Interviewer: Which surface does this nanobody cover on its target, formate dehydrogenase subunit delta from Sporichthya? Both chains are numbered sequentially, without antibody numbering.

Target: MNTKPPPRPAVKQAMAIAAQYKDKPGDKAAMMVAAQIRMFWDPHMQKLLRDGIAAGEVDDPVILKAVDLI

Starting nanobody: QVQLQESGGGLVQPGGSLRLSCAASGDFSDDYIVGWYRQAPGHQRELVAVKLDEDITKYTESVKGRFTISRDNARKMVYLQMNSLKPEDTAVYYCNAWNYRSSGGSGRVYDYWGQGTQVTVSS

Computed backbone of the complex, before any changes:
Amino acid sequence: MNTKPPPRPAVKQAMAIAAQYKDKPGDKAAMMVAAQIRMFWDPHMQKLLRDGIAAGEVDDPVILKAVDLI
Amino acid sequence: QVQLQESGGGLVQPGGSLRLSCAASGDFSDDYIVGWYRQAPGHQRELVAVKLDEDITKYTESVKGRFTISRDNARKMVYLQMNSLKPEDTAVYYCNAWNYRSSGGSGRVYDYWGQGTQVTVSS
Repeated sequence: MNTKPPPRPAVKQAMAIAAQYKDKPGDKAAMMVAAQIRMFWDPHMQKLLRDGIAAGEVDDPVILKAVDLI
Repeated sequence: QVQLQESGGGLVQPGGSLRLSCAASGDFSDDYIVGWYRQAPGHQRELVAVKLDEDITKYTESVKGRFTISRDNARKMVYLQMNSLKPEDTAVYYCNAWNYRSSGGSGRVYDYWGQGTQVTVSS
């Protein structure tokens, strides 16, 4: 069984944001995560998050959906 | 289509207050995420406040405790109450609304901006 790579800082920040909405339905949580990233993160930080996803650092479906909504 | 129109800007002394309004029309609904941004001359547009839902609101650090975003869904209005105004709050303020809509498993992002209203805090 393969171990996923440790999360880079941008992924850790996305995970912290997603944790704020743990009690929301998954698609609502994804919208709220996307809203925070879109509103507070510059394009460079958004790219770093996408890089972490491509490297396999994320398995949370809320974060994966949120990136598609940005 | 959604149209957003800001009003309530103006000239105010430091320490004063203003209330900005944003009137939404068209296909606007309660599920839009609403926010306020501002842009000072020579600066990039920056977030001021976002209302993610009825219970969750976020502010940029420089306005916490002084500004309050609110909305009236029945009237399709978004507000920004600005208290204890400072010269560094001088900017054009923009209302924003965005949403994600899915139909049959396919979806689209909708992102609307107003034309802006000038706020000037004279020193």

Designer: A mostly helical face, where the target's Tyr21, Met31, Met32, Ala35, Met39, Phe40 and Leu69 offer nonpolar surface among charged residues such as Lys24, Asp27, Arg38 and Lys65. Every structure and every effect on binding here comes from computation, not experiment.

Interviewer: Each trial mutates the parent, the best nanobody so far. If I keep only improvements, does Tyr100Lys in CDR3 qualify?

Designer: It doesn't; predicted binding goes down. Tyr100 rests against the target's Met31, Lys65 and Leu69 and hydrogen-bonds to Lys65. The lysine variant has no reliable pose, but losing the ring and putting a positive charge near Lys65 could both hurt.

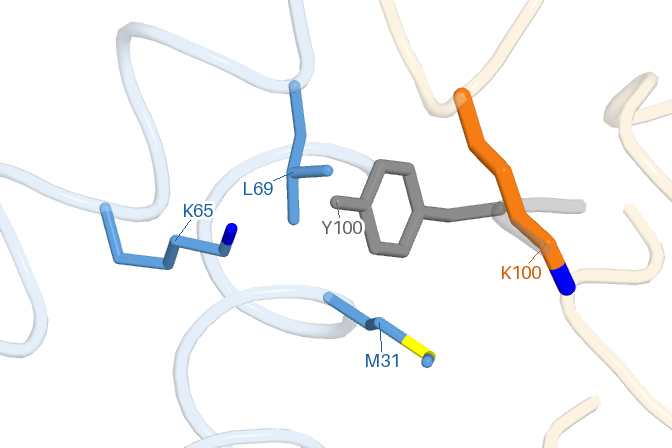
Tyr100Lys near Met31, Lys65 and Leu69, with the old side chain gray, the new one orange and target residues blue. Each close-up shows one of several predicted models, with close polar atoms joined by dashes; the text counts only contacts that most of the models share.

Interviewer: Up, down or flat: binding after Ile56Glu in CDR2?

Designer: Flat, as modelled. Isoleucine touches the target's Tyr21 and Met32. Glutamate gives up Met32 but stays against Tyr21 and hydrogen-bonds to it, apparently an even trade. The parent stays.

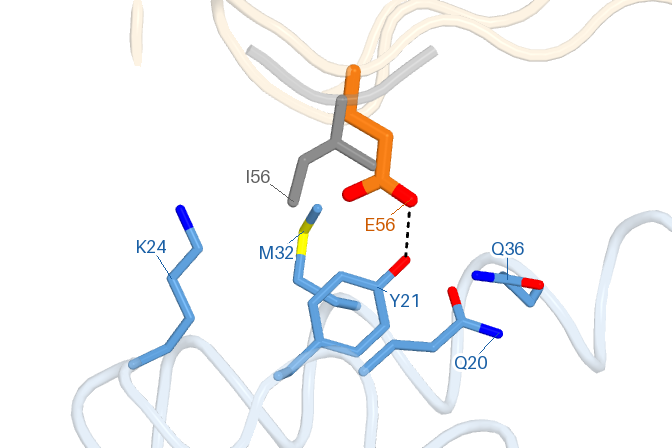
Ile56Glu with the target's Tyr21, Lys24 and Met32.

Interviewer: After Tyr100Glu, does the nanobody bind more or less avidly?

Designer: Apparently neither; predicted binding looks unchanged, so tyrosine stays. Glutamate still reaches the target's Met31 and Leu69 and forms a salt bridge with Lys65. It also sits near the negative Asp27, which may cancel any benefit.

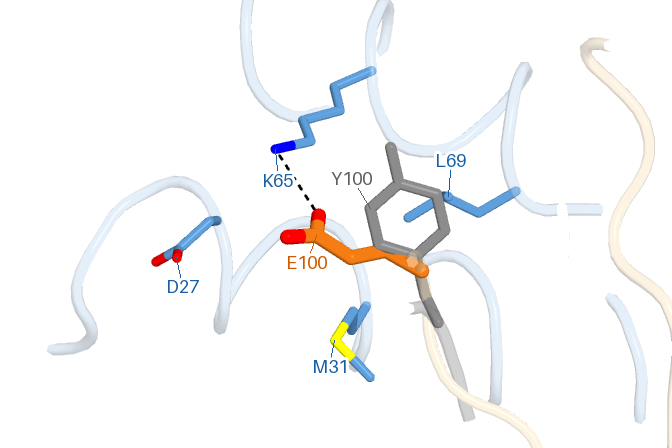
Tyr100Glu with the target's Asp27, Met31, Lys65 and Leu69.

Interviewer: What's the likely effect of Leu52Lys in CDR2?

Designer: A predicted loss in binding. Leucine nestles against the target's Tyr21 and Met32, a greasy spot that probably resists a charge. The variant's placement is too uncertain to describe new contacts.

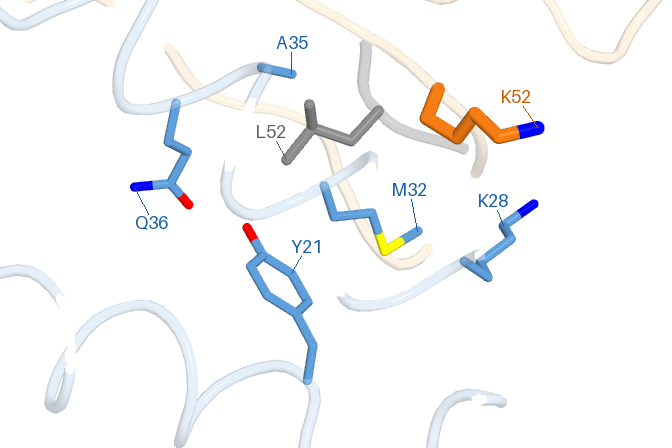
Leu52Lys laid onto the parent's pose, with the target's Tyr21, Lys28 and Met32.

Interviewer: True or false: Leu52Arg would cost some binding.

Designer: True, binding is predicted to fall, again without a dependable pose. Arginine can stack on aromatic rings, but like lysine it is long and positive, and seems a poor substitute for leucine against the target's Tyr21 and Met32.

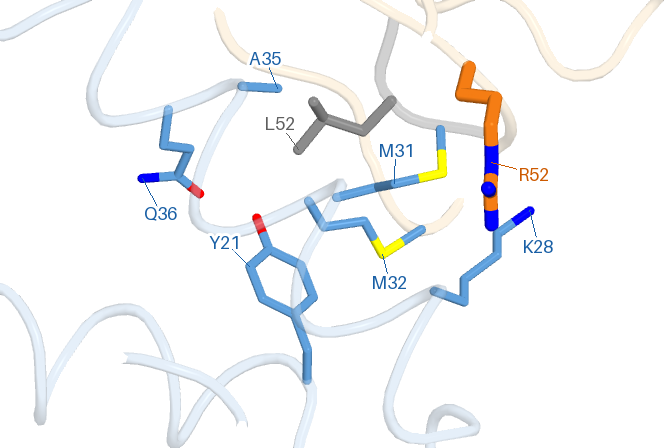
Leu52Arg laid onto the parent's pose, with the target's Tyr21, Lys28 and Met32.

Interviewer: Does Lys58Leu, also in CDR2, qualify as an improvement?

Designer: It qualifies; predicted binding goes up, and this becomes the parent. Lysine leans on the target's Phe40, whereas leucine settles against Gln36 and Met39. An uncharged, nonpolar side chain plausibly suits that methionine, even though the binder's Trp98 loses touch with the target's Ala35.

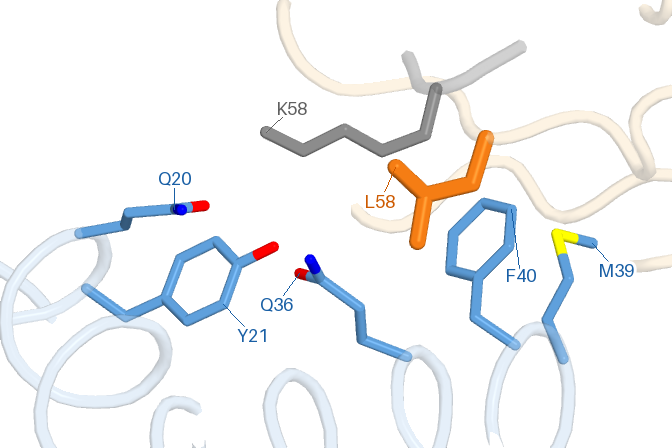
Lys58Leu with the target's Gln36, Met39 and Phe40.

Interviewer: Is binding up, down or flat after Asn99Arg in CDR3?

Designer: Up, by prediction, so it joins Lys58Leu in the parent. Both asparagine and arginine lie against the target's Met31, and no salt bridge appears, so the contacts leave the gain unexplained.

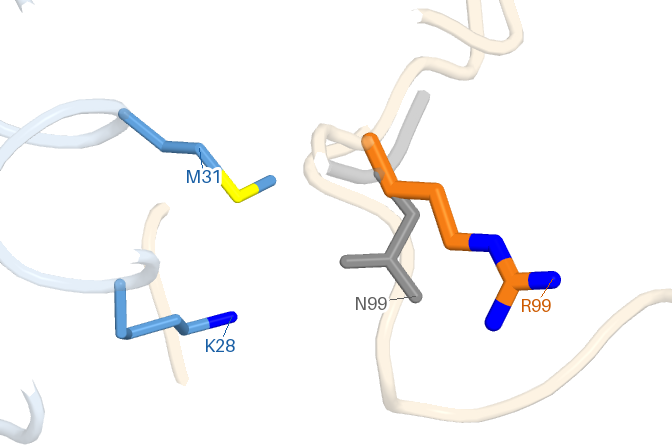
Asn99Arg with the target's Lys28 and Met31.

Interviewer: With Tyr100Glu on this parent, is binding more or less avid?

Designer: Much less avid, the prediction suggests. Tyrosine now spans the target's Asp27, Met31, Lys65 and Leu69. Glutamate keeps Leu69 and bridges to Lys65 but leaves Asp27 and Met31. The binder's Trp98 also slips off Met31 and Leu69, and Ser102 loses its backbone hydrogen bond to Asp27. A new salt bridge from the binder's Arg108 to the target's Asp68 evidently cannot compensate. A mutation tolerated in one parent can be costly in another.

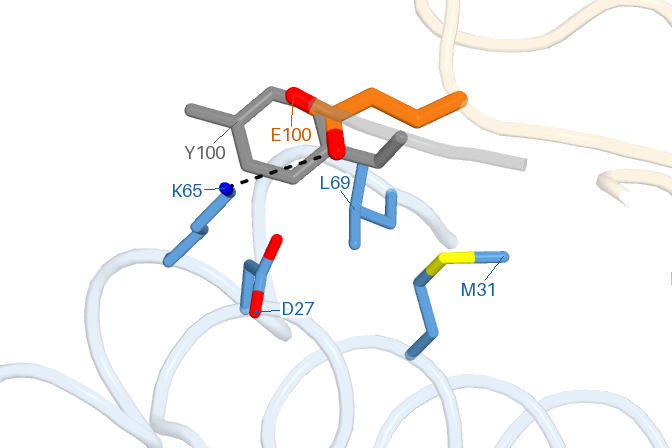
Tyr100Glu with the target's Asp27, Met31, Lys65 and Leu69.

Interviewer: What is Tyr100Gln likely to do?

Designer: Likely a large loss in computed binding. Glutamine touches the target's Met31 and Leu69 and hydrogen-bonds to the Asp27 backbone, but lets go of Lys65. The binder's Ser102 loses its hydrogen bonds to Asp27, although Asp111 gains a salt bridge with the target's Arg38. Perhaps the ring helps position the surrounding loop.

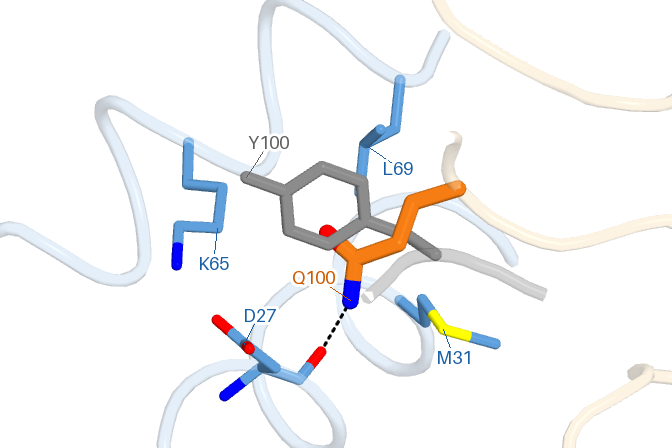
Tyr100Gln with the target's Asp27, Met31, Lys65 and Leu69.

Interviewer: True or false: Ser102Tyr in CDR3 would cost binding.

Designer: True, and the predicted loss is large. Serine hydrogen-bonds to the target's Asp27 through both backbone and side chain. A bulky ring may not fit that close approach, though the variant gives no trustworthy pose to check.

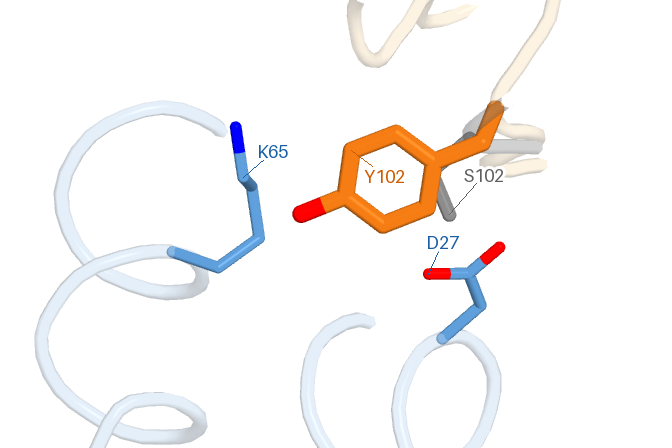
Ser102Tyr laid onto the parent's pose, with the target's Asp27 and Lys65.

Interviewer: Would Ile33Leu in CDR1 qualify for keeping?

Designer: It would; predicted binding rises, and the parent takes it on. Either side chain touches the target's Met31, but now the binder's Val50 meets the target's Ala35, and framework Thr60 meets Met39. Moving the side chain's branch away from the backbone may let the surfaces seat more closely.

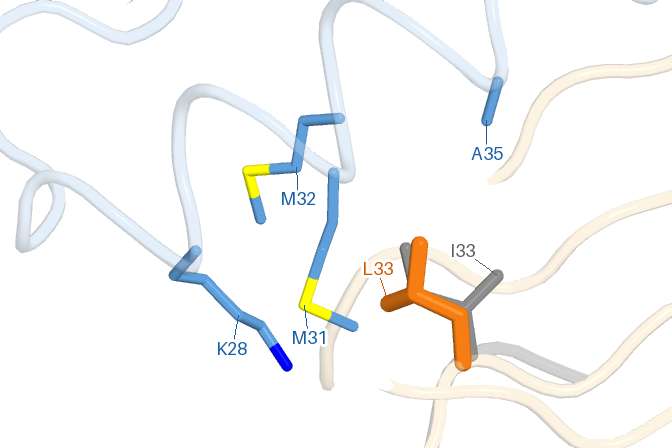
Ile33Leu with the target's Met31, Met32 and Ala35.

Interviewer: Up, down or flat for Arg101Glu in CDR3?

Designer: Computed binding is flat, and arginine stays. Both side chains only graze the target's Asp27, which may be why even reversing the charge matters so little.

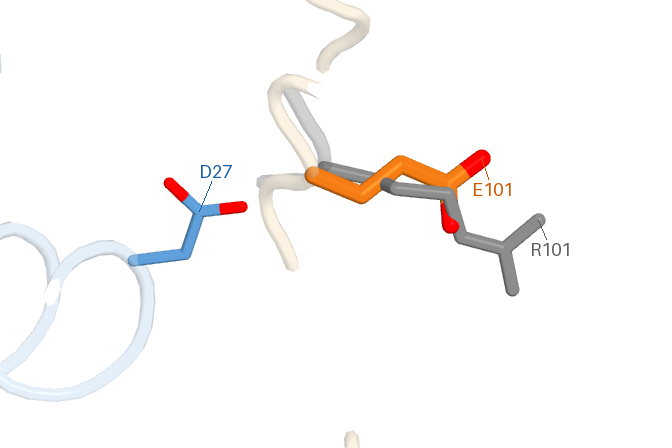
Arg101Glu beside the target's Asp27.

Interviewer: Does Tyr100Trp make binding more or less avid?

Designer: Far less avid in the prediction. Tyrosine in this parent lies against the target's Asp27, Met31 and Leu69. Tryptophan keeps those and adds Lys65, while the binder's Thr60 comes off Met39. The larger ring might shift the nanobody, but the contacts hardly explain so big a drop.

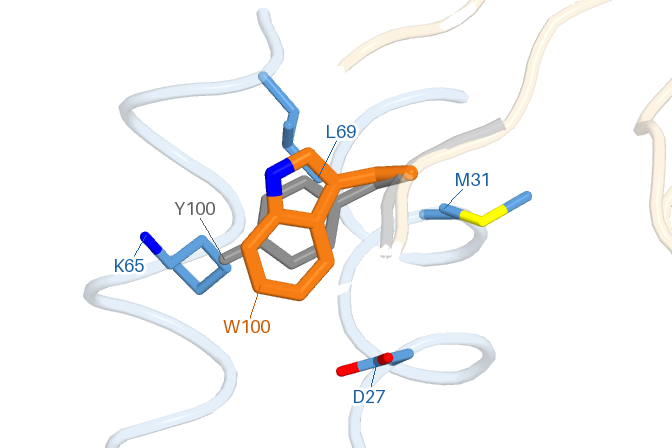
Tyr100Trp with the target's Asp27, Met31, Lys65 and Leu69.

Interviewer: What's the likely effect of Tyr32Asp in CDR1?

Designer: A large predicted loss, although neither residue holds a steady contact with the target. Elsewhere, the binder's Val50 leaves Ala35, Thr60 leaves Met39, and Trp98 exchanges Leu69 for Ala35, while Val109 picks up Leu69. My inference is that Tyr32 supports the shape of the binding loops.

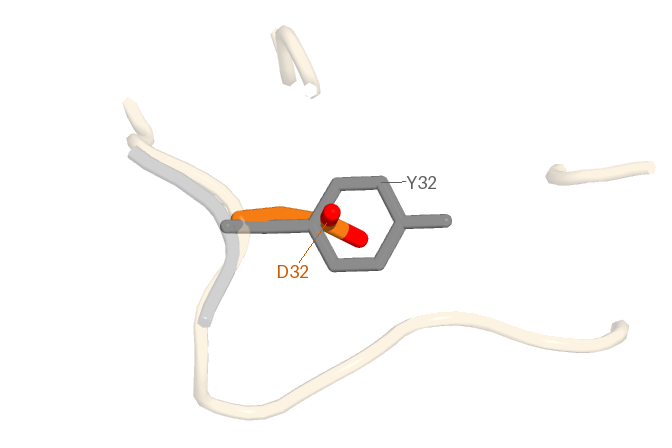
Tyr32Asp, with no target residue close enough to draw.

Interviewer: True or false: Leu58Ile would give up some binding.

Designer: True, a great deal by prediction. Leucine fits against the target's Gln36 and Met39, while the isoleucine variant cannot be placed with confidence. The two are similarly greasy and equal in size, so branching probably matters here.

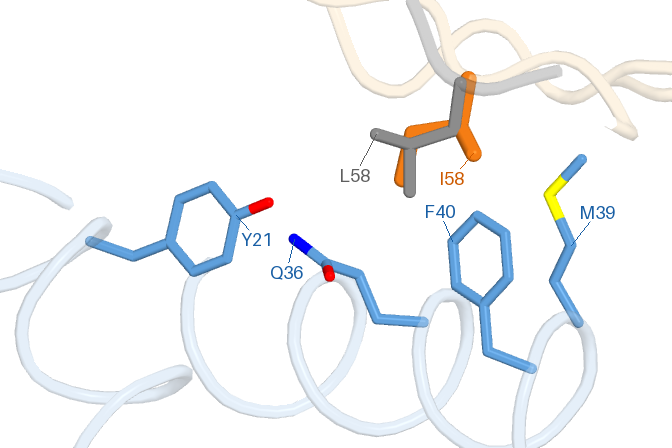
Leu58Ile laid onto the parent's pose, with the target's Gln36, Met39 and Phe40.

Interviewer: Does Tyr100Asn qualify as an improvement?

Designer: It doesn't; predicted binding drops sharply. Asparagine hydrogen-bonds to the target's Asp27 but seems too short to reach Met31 and Leu69 as tyrosine does. The binder's Ser102 loses its backbone bond to Asp27, and CDR2 contacts shuffle, with Leu52 leaving the target's Tyr21.

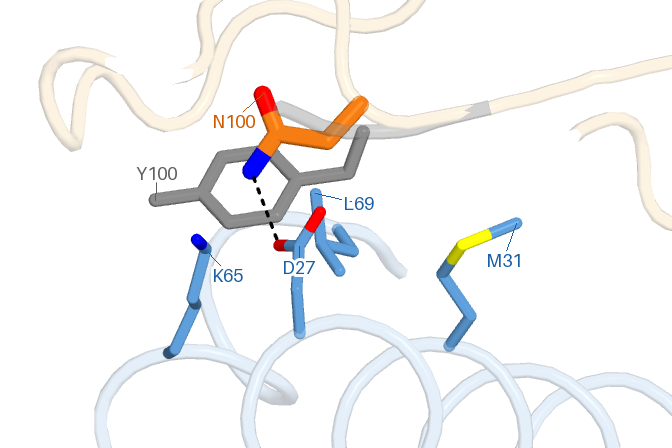
Tyr100Asn with the target's Asp27, Met31, Lys65 and Leu69.

Interviewer: And binding after Thr57Ser in CDR2: up, down or flat?

Designer: Flat, as computed, so threonine stays. Neither residue engages the target consistently. The binder's Ile56 loses Tyr21 and Thr60 loses Met39, with no evident cost.

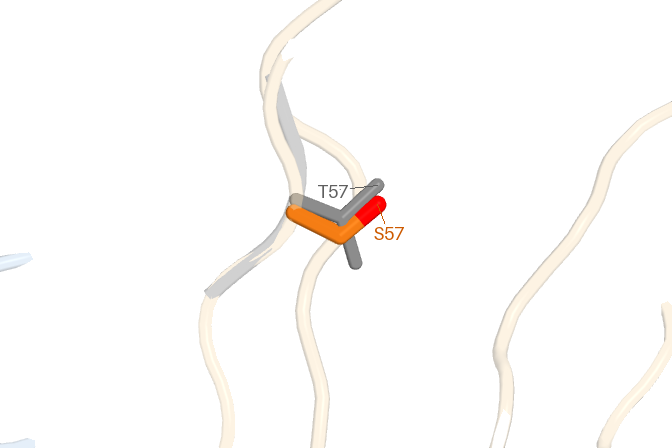
Thr57Ser, with no target residue close enough to draw.

Interviewer: Which design comes out best?

Designer: Ile33Leu+Lys58Leu+Asn99Arg, with a confidently modelled interface and far better predicted binding than the start.

Its sequence: QVQLQESGGGLVQPGGSLRLSCAASGDFSDDYLVGWYRQAPGHQRELVAVKLDEDITLYTESVKGRFTISRDNARKMVYLQMNSLKPEDTAVYYCNAWRYRSSGGSGRVYDYWGQGTQVTVSS

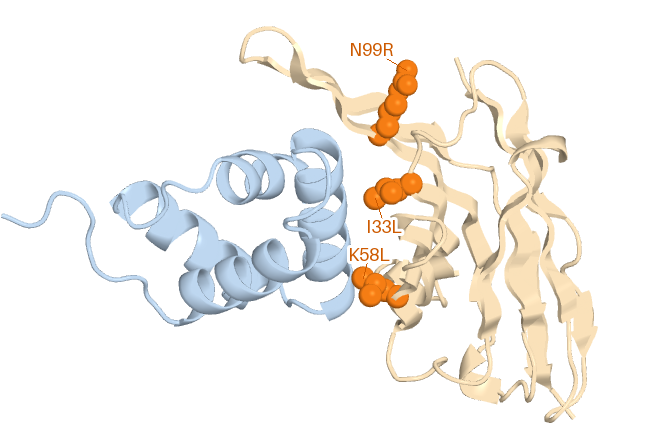
The final complex, with the target pale blue, the binder pale orange and the mutated side chains as orange spheres.

Interviewer: So what does this target want from a binder?

Designer: The predictions favor well-fitted nonpolar side chains over its methionines: Leu33 on Met31, Leu52 on Tyr21 and Met32, and Leu58 on Gln36 and Met39, supported by Leu47, Val50 and Thr60. In CDR3 they favor Arg99 on Met31, with the Trp98 and Tyr100 rings covering Met31 and Leu69. Polar anchors complete the modelled interface: the binder's Asp53 pairs with Lys24, Tyr37 with Arg38, and the small Ser102 with Asp27.

Binder positions 56, 57 and 101 tolerate the mutations tried. The predictions argue against positive charge at 52, lysine or isoleucine at 58, a bulky ring at 102, aspartate in place of Tyr32, and replacing Tyr100, where no substitute tried does better.